Side-chain variants of a minibinder against a YqaJ viral recombinase domain-containing protein

The target is a YqaJ viral recombinase domain-containing protein, modelled with this sequence: MNKITQIAPGIQRIQFETFEEWLDARHGIGGSDASAVIGKNPYKTNQELWVEKTGRAVAPDISDKDYVKYGHDAEPLLRELFALDHPEYKVEYFGDNMIRNEKYPWAHASLDGELTDQDGRKGILEIKTTNILQSMQREKWNDQIPDNYYIQILHYLLVTEYEFVELRAQLKSVWQGQIRLNTRDYRIERKEVEEDIAYIKEQEEAFWQQVKTDRKPSLILPEI

The starting design is a minibinder of 81 residues: MSPEEKFALLQRIYELFRVVVNRLLKAYPDEEDPDTIILKRLFRDLEREVEKGYVTPRAIQILYDLLMVIATILIDKLANR

Backbone model:
């Protein structure tokens, strides 16, 4: 039996009974789609996303890749370790969750965690595991967040209307034949990124209109 | 967070790691592999820390060391099968 919670007027969280029901409910633009909409996804163009959203292709199933399996196993551990490291937060997780906002019917968000700080402000916990294979990849995490993950965070802030994000990133690298893990926490305040949120809202709305009217968008060449 | 709440969280984290460690040992049963030996030792050390009844800095360090060894076994050992 699905659990439905009103987070705010016009904003609800649905917790599905099964993963299959959660998958079936993912119509529209999700957080992992957002960077492709504006040509900032290193793995998928805006045209490829449009092909998928119009039903002309099925997204590749990467669930059995070793790095995807590790990410799934590591996420609850990293979330609980985040809670231990940050006792100032109340950390909640809702399995198979989806948040929708009536103002943005094309958009949905599934969060790795929801935060409440000591002042009662609501925030988002996002957890990423990623491999650092080259120095250029490492540099994208040096006091900054890679563009595709930043845009995903903006999408979540749009949908939830929450006030901040904590991103916990576990960076994996190999040094002298051994795996090294570096765990970093990044903070984004909604009020500092309101113009960027407004931008992705406009781009997603326009993209979704092209999906609804079956009109392929012009290719946005991704930057790598 | 009170000390009691913090310890309850550590106990929950311990149970999550126990499930993952047991799954890995079944999937990769090579008891002579140094990574398997380290995994078992770190988990045993975590059990001893948890038995103290409160959160220690050593317990937290062991949790992160366990993550490293888990990643090593999953990526380097099981991916090469």
């Amino acid at each position: 039996m699905n659990k439905i919670t009103q987070i705010a007027p016009g904003i609800q969280r649905i917790q599905f009974e099964t993963f299959e029901e959660w998958l079936d409910a993912r119509h529209g633009i999700g957080g992992s789609d957002a960077s492709a909409v504006i040509g900032k996804n290193p793995y998928k163009t805006n045209q490829e996303l449009w092909v998928e959203k119009t039903g002309r292709a099925v997204a590749p199933d990467i669930s059995d890749k070793d790095y995807v399996k590790y990410g799934h196993d590591a996420e609850p551990l990293l979330r609980e370790l985040f809670a231990l490291d940050h006792p100032e937060y109340k950390v909640e997780y809702f399995g198979d969750n989806m948040i929708r906002n009536e103002k943005y019917p094309w958009a949905h968000a599934s969060l790795d965690g929801e935060l409440t700080d000591q002042d009662g402000r609501k925030g988002i916990l996002e957890i990423k595991t990623t491999n650092i294979l080259q120095s250029m990849q490492r540099e994208k995490w040096n006091d900054q967040i890679p563009d595709n993950y930043y845009i995903q965070i903006l999408h979540y802030l749009l949908v939830t209307e929450y006030e901040f994000v904590e991103l916990r990133a576990q960076l994996k690298s190999v040094w002298q034949g051994q795996i090294r893990l570096n765990t970093r926490d990044y903070r984004i305040e909604r009020k500092e990124v309101e113009e960027d949120i407004a931008y992705i809202k406009e781009q997603e709305e326009a993209f979704w209109q092209q999906v609804k009217t079956d009109r392929k968008p012009s290719l946005i060449l991704p930057e790598i | 967070m009170s000390p009691e709440e913090k310890f309850a969280l550590l106990q929950r984290i311990y149970e999550l790691f126990r499930v993952v460690v047991n799954r890995l040992l079944k999937a990769y049963p090579d008891e002579e592999d140094p990574d398997t030996i380290i995994l078992k030792r770190l988990f045993r050390d975590l059990e001893r820390e948890v038995e103290k009844g409160y959160v220690t800095p050593r317990a937290i360090q062991i949790l992160y060391d366990l993550l490293m060894v888990i990643a090593t076994i999953l990526i380097d050992k099981l991916a090469n099968r």

All structures and all changes in binding described here are computed, and none has been confirmed by measurement.

The first mutant of the binder is M1V+A79N. Met1, in the binder's opening loop, rests against target Pro87, and Ala79, in helix 3, lies against target Asp66. Computed binding goes down, and the starting design is kept. The mutant cannot be placed reliably on the target, so its contacts are unknown, and the loss cannot be assigned to either mutation alone.

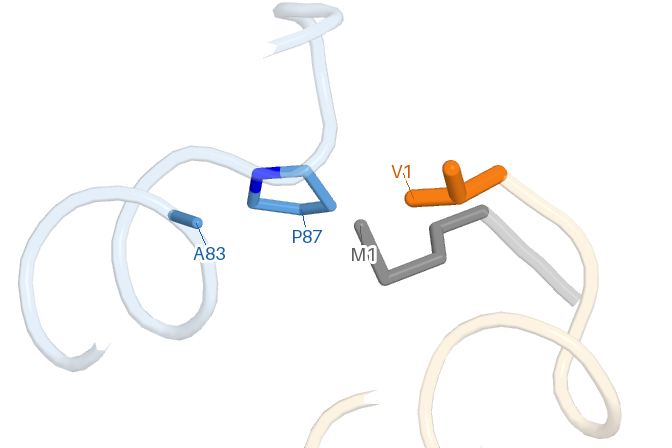
M1V beside target Ala83 and Pro87, with the old side chain in gray, the new one in orange and target residues in blue. These views use one predicted model apiece and draw its polar contacts as dashes; only those that persist from model to model count as bonds in the text.

I13K replaces an isoleucine in helix 1 that sits against target Glu80, Leu81 and Leu84. This mutant comes out far behind the starting design in the prediction. No dependable model of the complex emerges, but the likely cost is that of burying a charged amine beside two leucines.

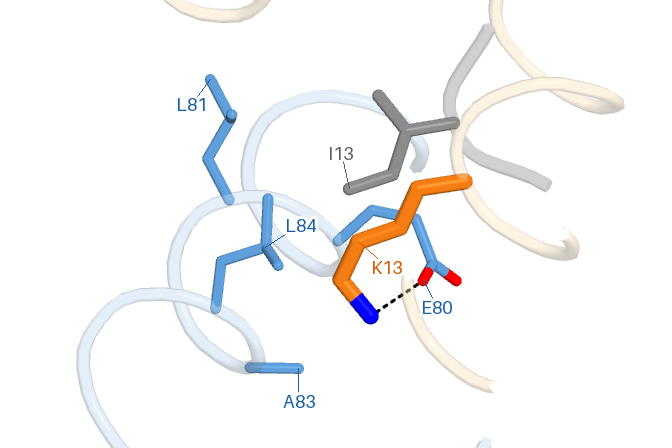
I13K with target Glu80, Leu81, Ala83 and Leu84.

The neighbouring binder residue, Arg12, forms a salt bridge with target Glu80, and R12S exchanges it for serine. Computed binding goes down sharply, and the bound arrangement becomes uncertain. Serine is short and uncharged, so the loss of the ion pair is the probable cause.

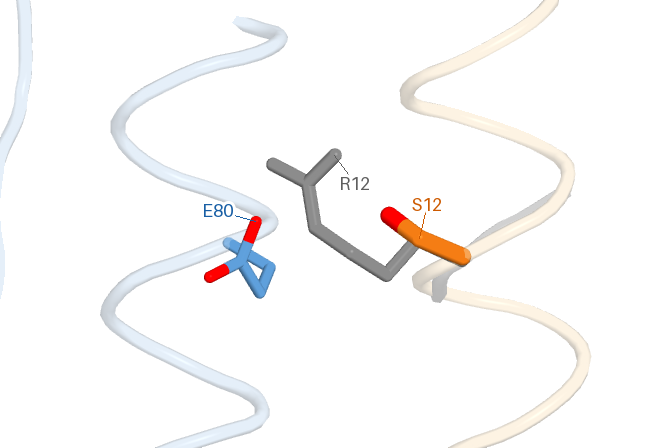
R12S with target Glu80.

In helix 3, A71E puts glutamate in place of an alanine that touches target Tyr70. The mutant comes out behind in the prediction, with no trustworthy structure to inspect. Plausibly the helix passes too close to the target here to accommodate a longer, charged side chain.

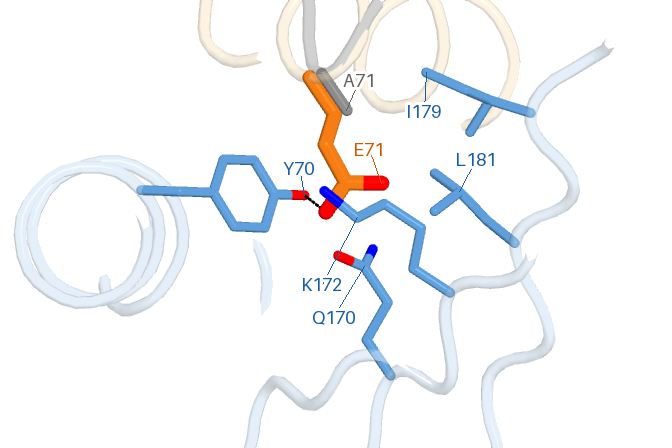
A71E among target Tyr70, Gln170, Lys172, Ile179 and Leu181.

I13M offers methionine to the patch of target Glu80, Leu81 and Leu84 that binder Ile13 covers. Computed binding goes down, though less than with lysine, and the starting design remains the best design so far. The new contacts cannot be read with confidence. Since methionine is also nonpolar, shape seems to matter as well, and a compact, branched side chain may fit better than a long, flexible one.

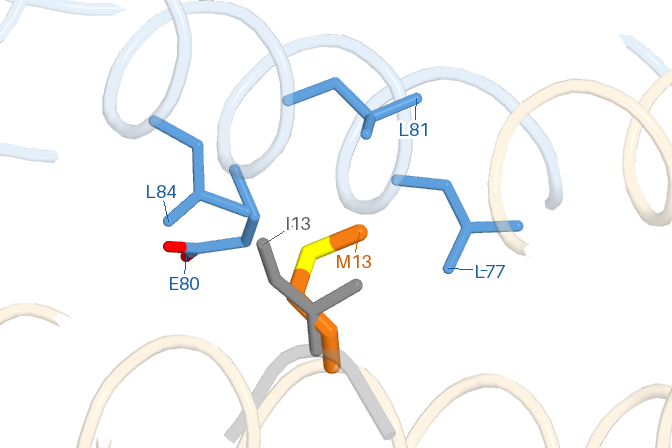
I13M with target Leu77, Glu80, Leu81 and Leu84.

M68E changes a methionine in helix 3 that leans on Leu181, in a strand of the target. Computed binding goes up by a large margin, and this mutant becomes the best design so far. Glu68 still touches Leu181 and adds a hydrogen bond to its backbone. Elsewhere, binder Ile75 gains contact with target Ile179, while binder Arg23 loses its salt bridge to target Asp73. A carboxylate can accept a hydrogen bond from an exposed backbone amide, and this probably anchors helix 3 against the strand.

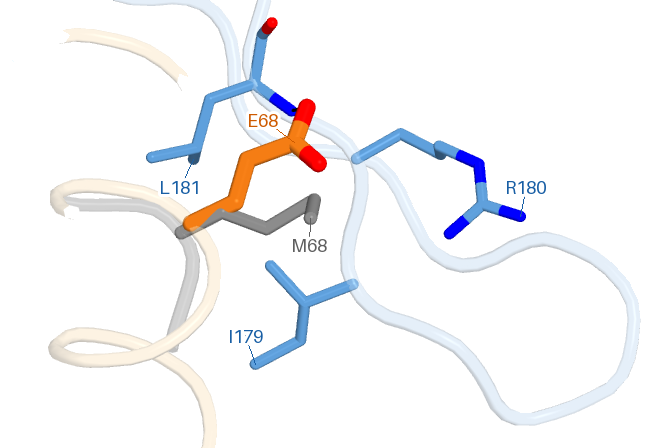
M68E with target Ile179, Arg180 and Leu181.

With Glu68 carried forward, L67A shortens a leucine in helix 3 that fits against target Leu77 and Leu81. The prediction puts this mutant far behind, and it yields no reliable complex. Alanine presumably leaves a hollow where leucine filled the space between nonpolar surfaces.

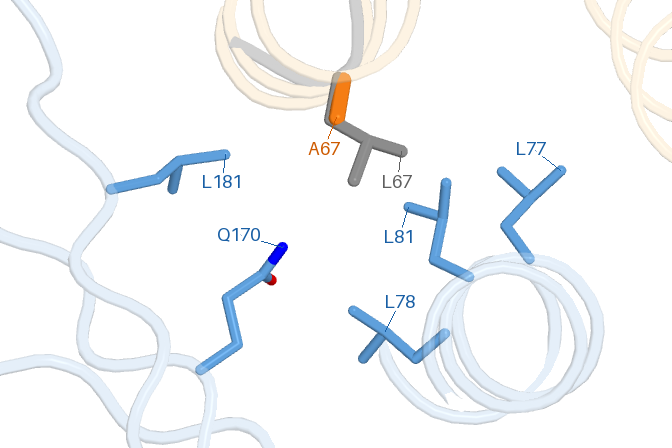
L67A with target Leu77, Leu78, Leu81, Gln170 and Leu181.

Y64M alters the preceding turn of the same helix, where Tyr64 lies against target Leu81 and Thr183 and forms hydrogen bonds with target Asp85 and Arg168. Computed binding goes down steeply. The position of the mutant on the target is unresolved, but methionine has neither the flat ring nor the hydroxyl, and the site probably rewards that combination of packing and polar bonding.

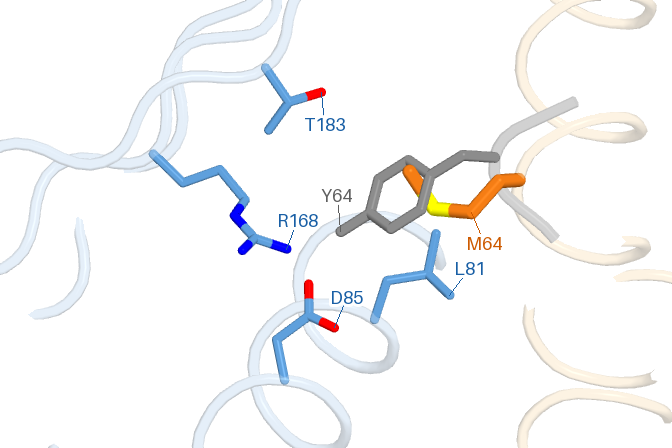
Y64M with target Leu81, Asp85, Arg168 and Thr183.

I75V trims one carbon from an isoleucine in helix 3 that touches target Tyr70, Lys172 and Ile179. The mutant comes out behind the M68E design in the prediction. Val75 keeps only the contact with Ile179, which suggests that the extra reach of isoleucine is needed to span the target's helix and strands.

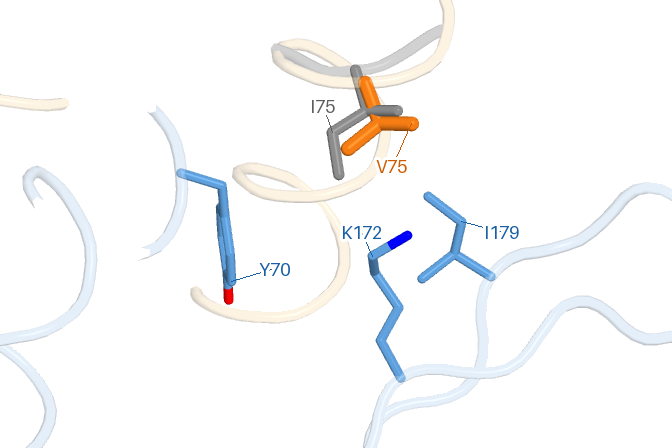
I75V with target Tyr70, Lys172 and Ile179.

Near the end of helix 3, A79R introduces arginine where alanine meets target Asp66. Computed binding is essentially unchanged, and the mutation is not retained. Arg79 keeps the contact and adds a salt bridge to Asp66. At the rim of the interface, such a pair may gain little, because water competes for both charges.

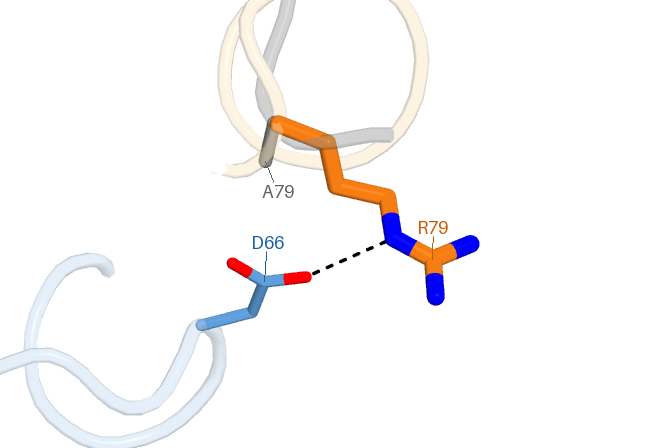
A79R with target Asp66.

L74Y places tyrosine at a helix 3 position where leucine touches target Tyr70. This mutant comes out ahead in the prediction, making M68E+L74Y the best design so far. Tyr74 lies across target Lys69, Tyr70 and Asp73. In addition, binder Arg23 recovers its salt bridge with Asp73, and binder Phe17 reaches target Leu81. A broad ring with a polar tip appears well suited to this partly aromatic, partly charged surface.

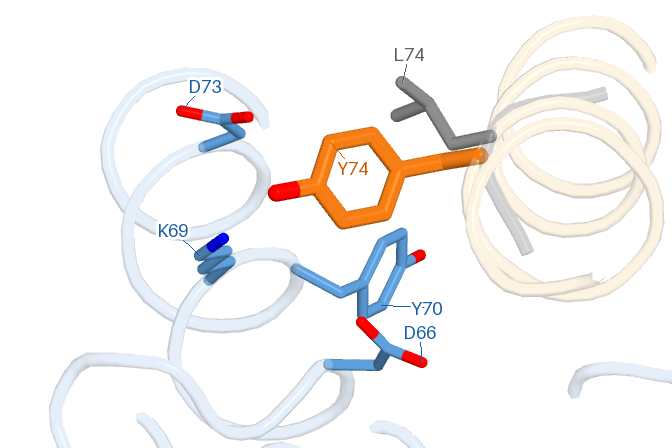
L74Y with target Asp66, Lys69, Tyr70 and Asp73.

F17W enlarges the ring in helix 1 that now contacts target Leu77 and Leu81. Computed binding goes down, so phenylalanine stays. Trp17 touches the same leucines, and binder Leu16 even gains contact with target Pro76 and Leu77. The contacts do not explain the loss.

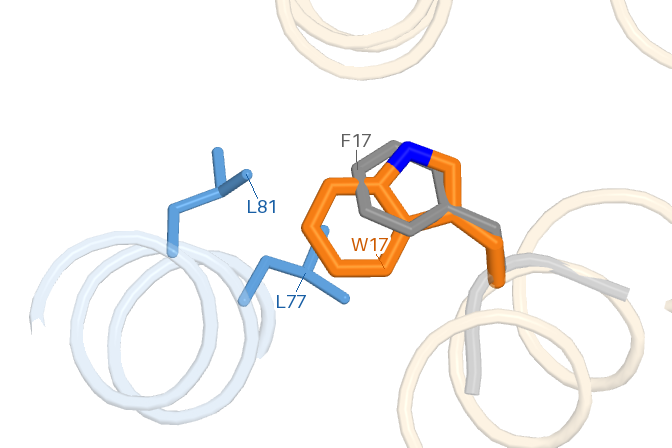
F17W with target Leu77 and Leu81.

L63S+D76I changes two positions in helix 3, where Leu63 rests on target Leu81 and Asp76 only grazes target Gly177 and Ile179. Computed binding goes up, and both mutations join the best design so far. Ser63 still touches Leu81, while Ile76 settles against target Gly177, Gln178 and Ile179. Contacts also shift elsewhere: binder Ile13 gains target Leu81 as binder Phe17 loses it, binder Leu16 moves from target Glu80 to Pro76 and Leu77, and binder Val55 leaves target Leu84. Replacing a marginal carboxylate with nonpolar packing is a plausible source of the gain, but neither mutation is tested alone.

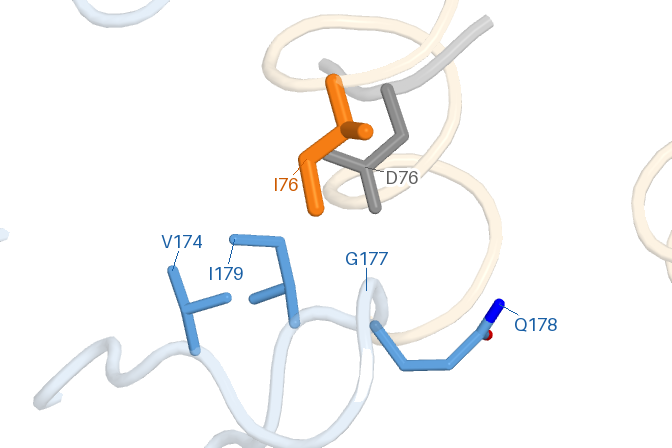
D76I with target Val174, Gly177, Gln178 and Ile179.

In helix 1, L9F+L16D replaces Leu9, which touches target Ala83 and Leu84, and Leu16, which touches target Pro76 and Leu77. The pair comes out about level in the prediction and is set aside. Phe9 extends its packing to target Glu80, while Asp16 keeps Leu77 but brings a negative charge close to that same glutamate. The salt bridge from binder Arg12 is lost. Meanwhile binder Met1 gains contact with target Ala83 and a backbone hydrogen bond to target Pro87, and binder Val55 returns to Leu84. The added contacts may offset the poorer electrostatics, although the separate effects are unknown.

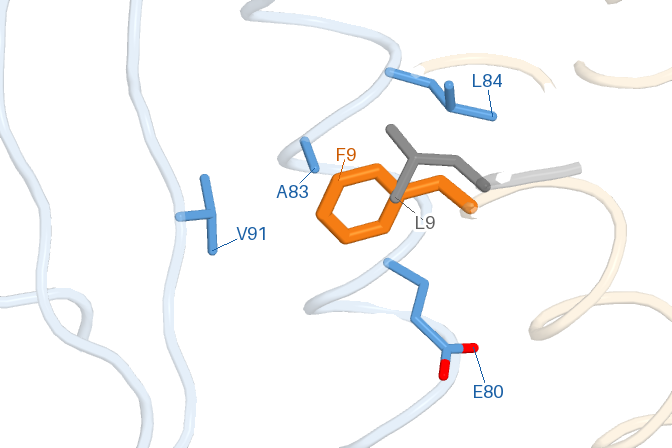
L9F with target Glu80, Ala83, Leu84 and Val91.

M1L substitutes leucine for the terminal methionine that lies on target Pro87. Computed binding holds steady, and Met1 is kept. Leu1 makes the same contact, so either nonpolar side chain seems adequate at this edge.

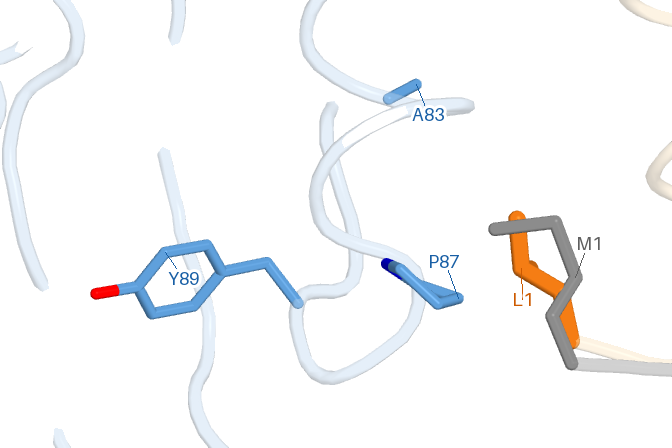
M1L with target Ala83, Pro87 and Tyr89.

I13V shortens the helix 1 isoleucine that contacts target Glu80, Leu81 and Leu84. The prediction shows no clear difference, and the best design so far stands. Val13 retains Glu80 and Leu81 but not Leu84, which binder Lys6 also releases, and binder Leu67 loses target Ala74. Lysine and methionine were tested in the starting design, so the comparison is imperfect, but together the results suggest a preference for a compact, β-branched nonpolar residue.

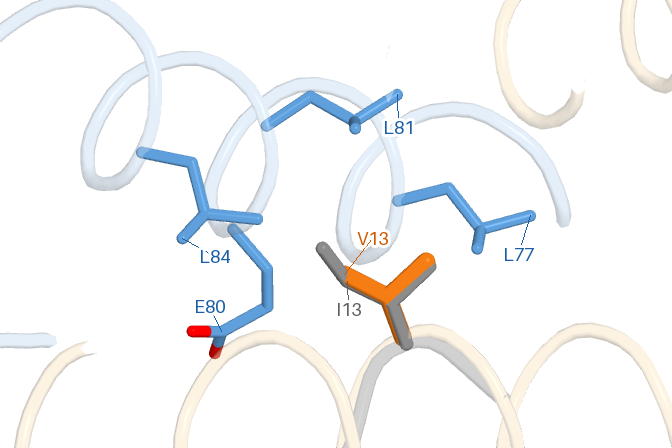
I13V with target Leu77, Glu80, Leu81 and Leu84.

I70F puts phenylalanine in place of binder Ile70, which faces the target's Tyr70 from helix 3. Computed binding stays about the same, and the mutation is not adopted. Phe70 touches target Tyr70 and Asp73, and binder Ile76 gains target Val174. However, binder Leu67 loses target Ala74 and Leu78, and binder Tyr74 loses a hydrogen bond it had formed with Asp73. These changes may simply cancel.

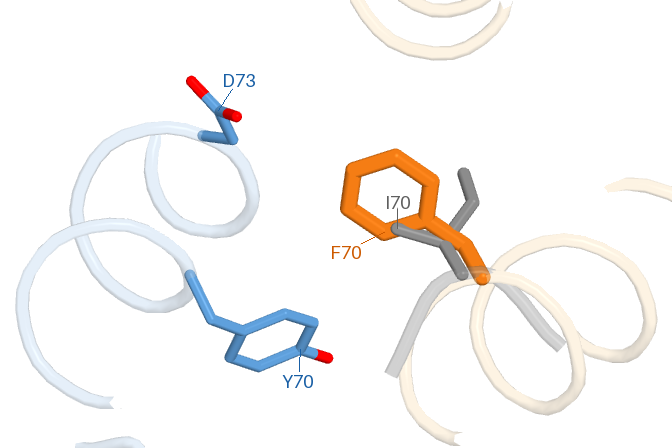
I70F with target Tyr70 and Asp73.

The best design overall is L63S+M68E+L74Y+D76I, which comes out far ahead of the starting design in the prediction and has a confidently modelled interface. Its sequence is: MSPEEKFALLQRIYELFRVVVNRLLKAYPDEEDPDTIILKRLFRDLEREVEKGYVTPRAIQISYDLLEVIATIYIIKLANR

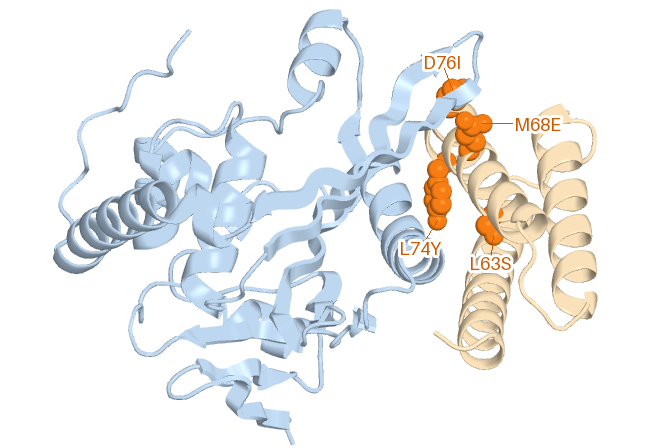
The whole final complex, with the target in pale blue, the binder in pale orange and the side chains that differ from the start as orange spheres.

Against this target, the predictions favor a binder that covers the helical patch of target Leu77, Leu81 and Leu84 with well-fitted nonpolar side chains: leucine at binder position 67, isoleucine or valine at 13, and phenylalanine in preference to tryptophan at 17. Around that patch they favor specific polar partners, namely binder Arg12 for target Glu80, binder Tyr64 for target Asp85 and Arg168, and binder Glu68 for the backbone of target Leu181. Further along helix 3, they favor tyrosine at 74 and isoleucine at 75, both against target Tyr70. Isoleucine at 76, beside target Ile179, is supported only in combination with serine at 63.

The changes to avoid, as computed, are lysine or methionine at binder position 13, glutamate in place of the small Ala71, loss of the tyrosine at 64, shorter side chains at 12, 67 or 75, and the pair M1V+A79N. Extra contacts alone do not ensure better predicted binding, since neither a salt bridge from position 79 nor a ring at position 70 brings a clear gain.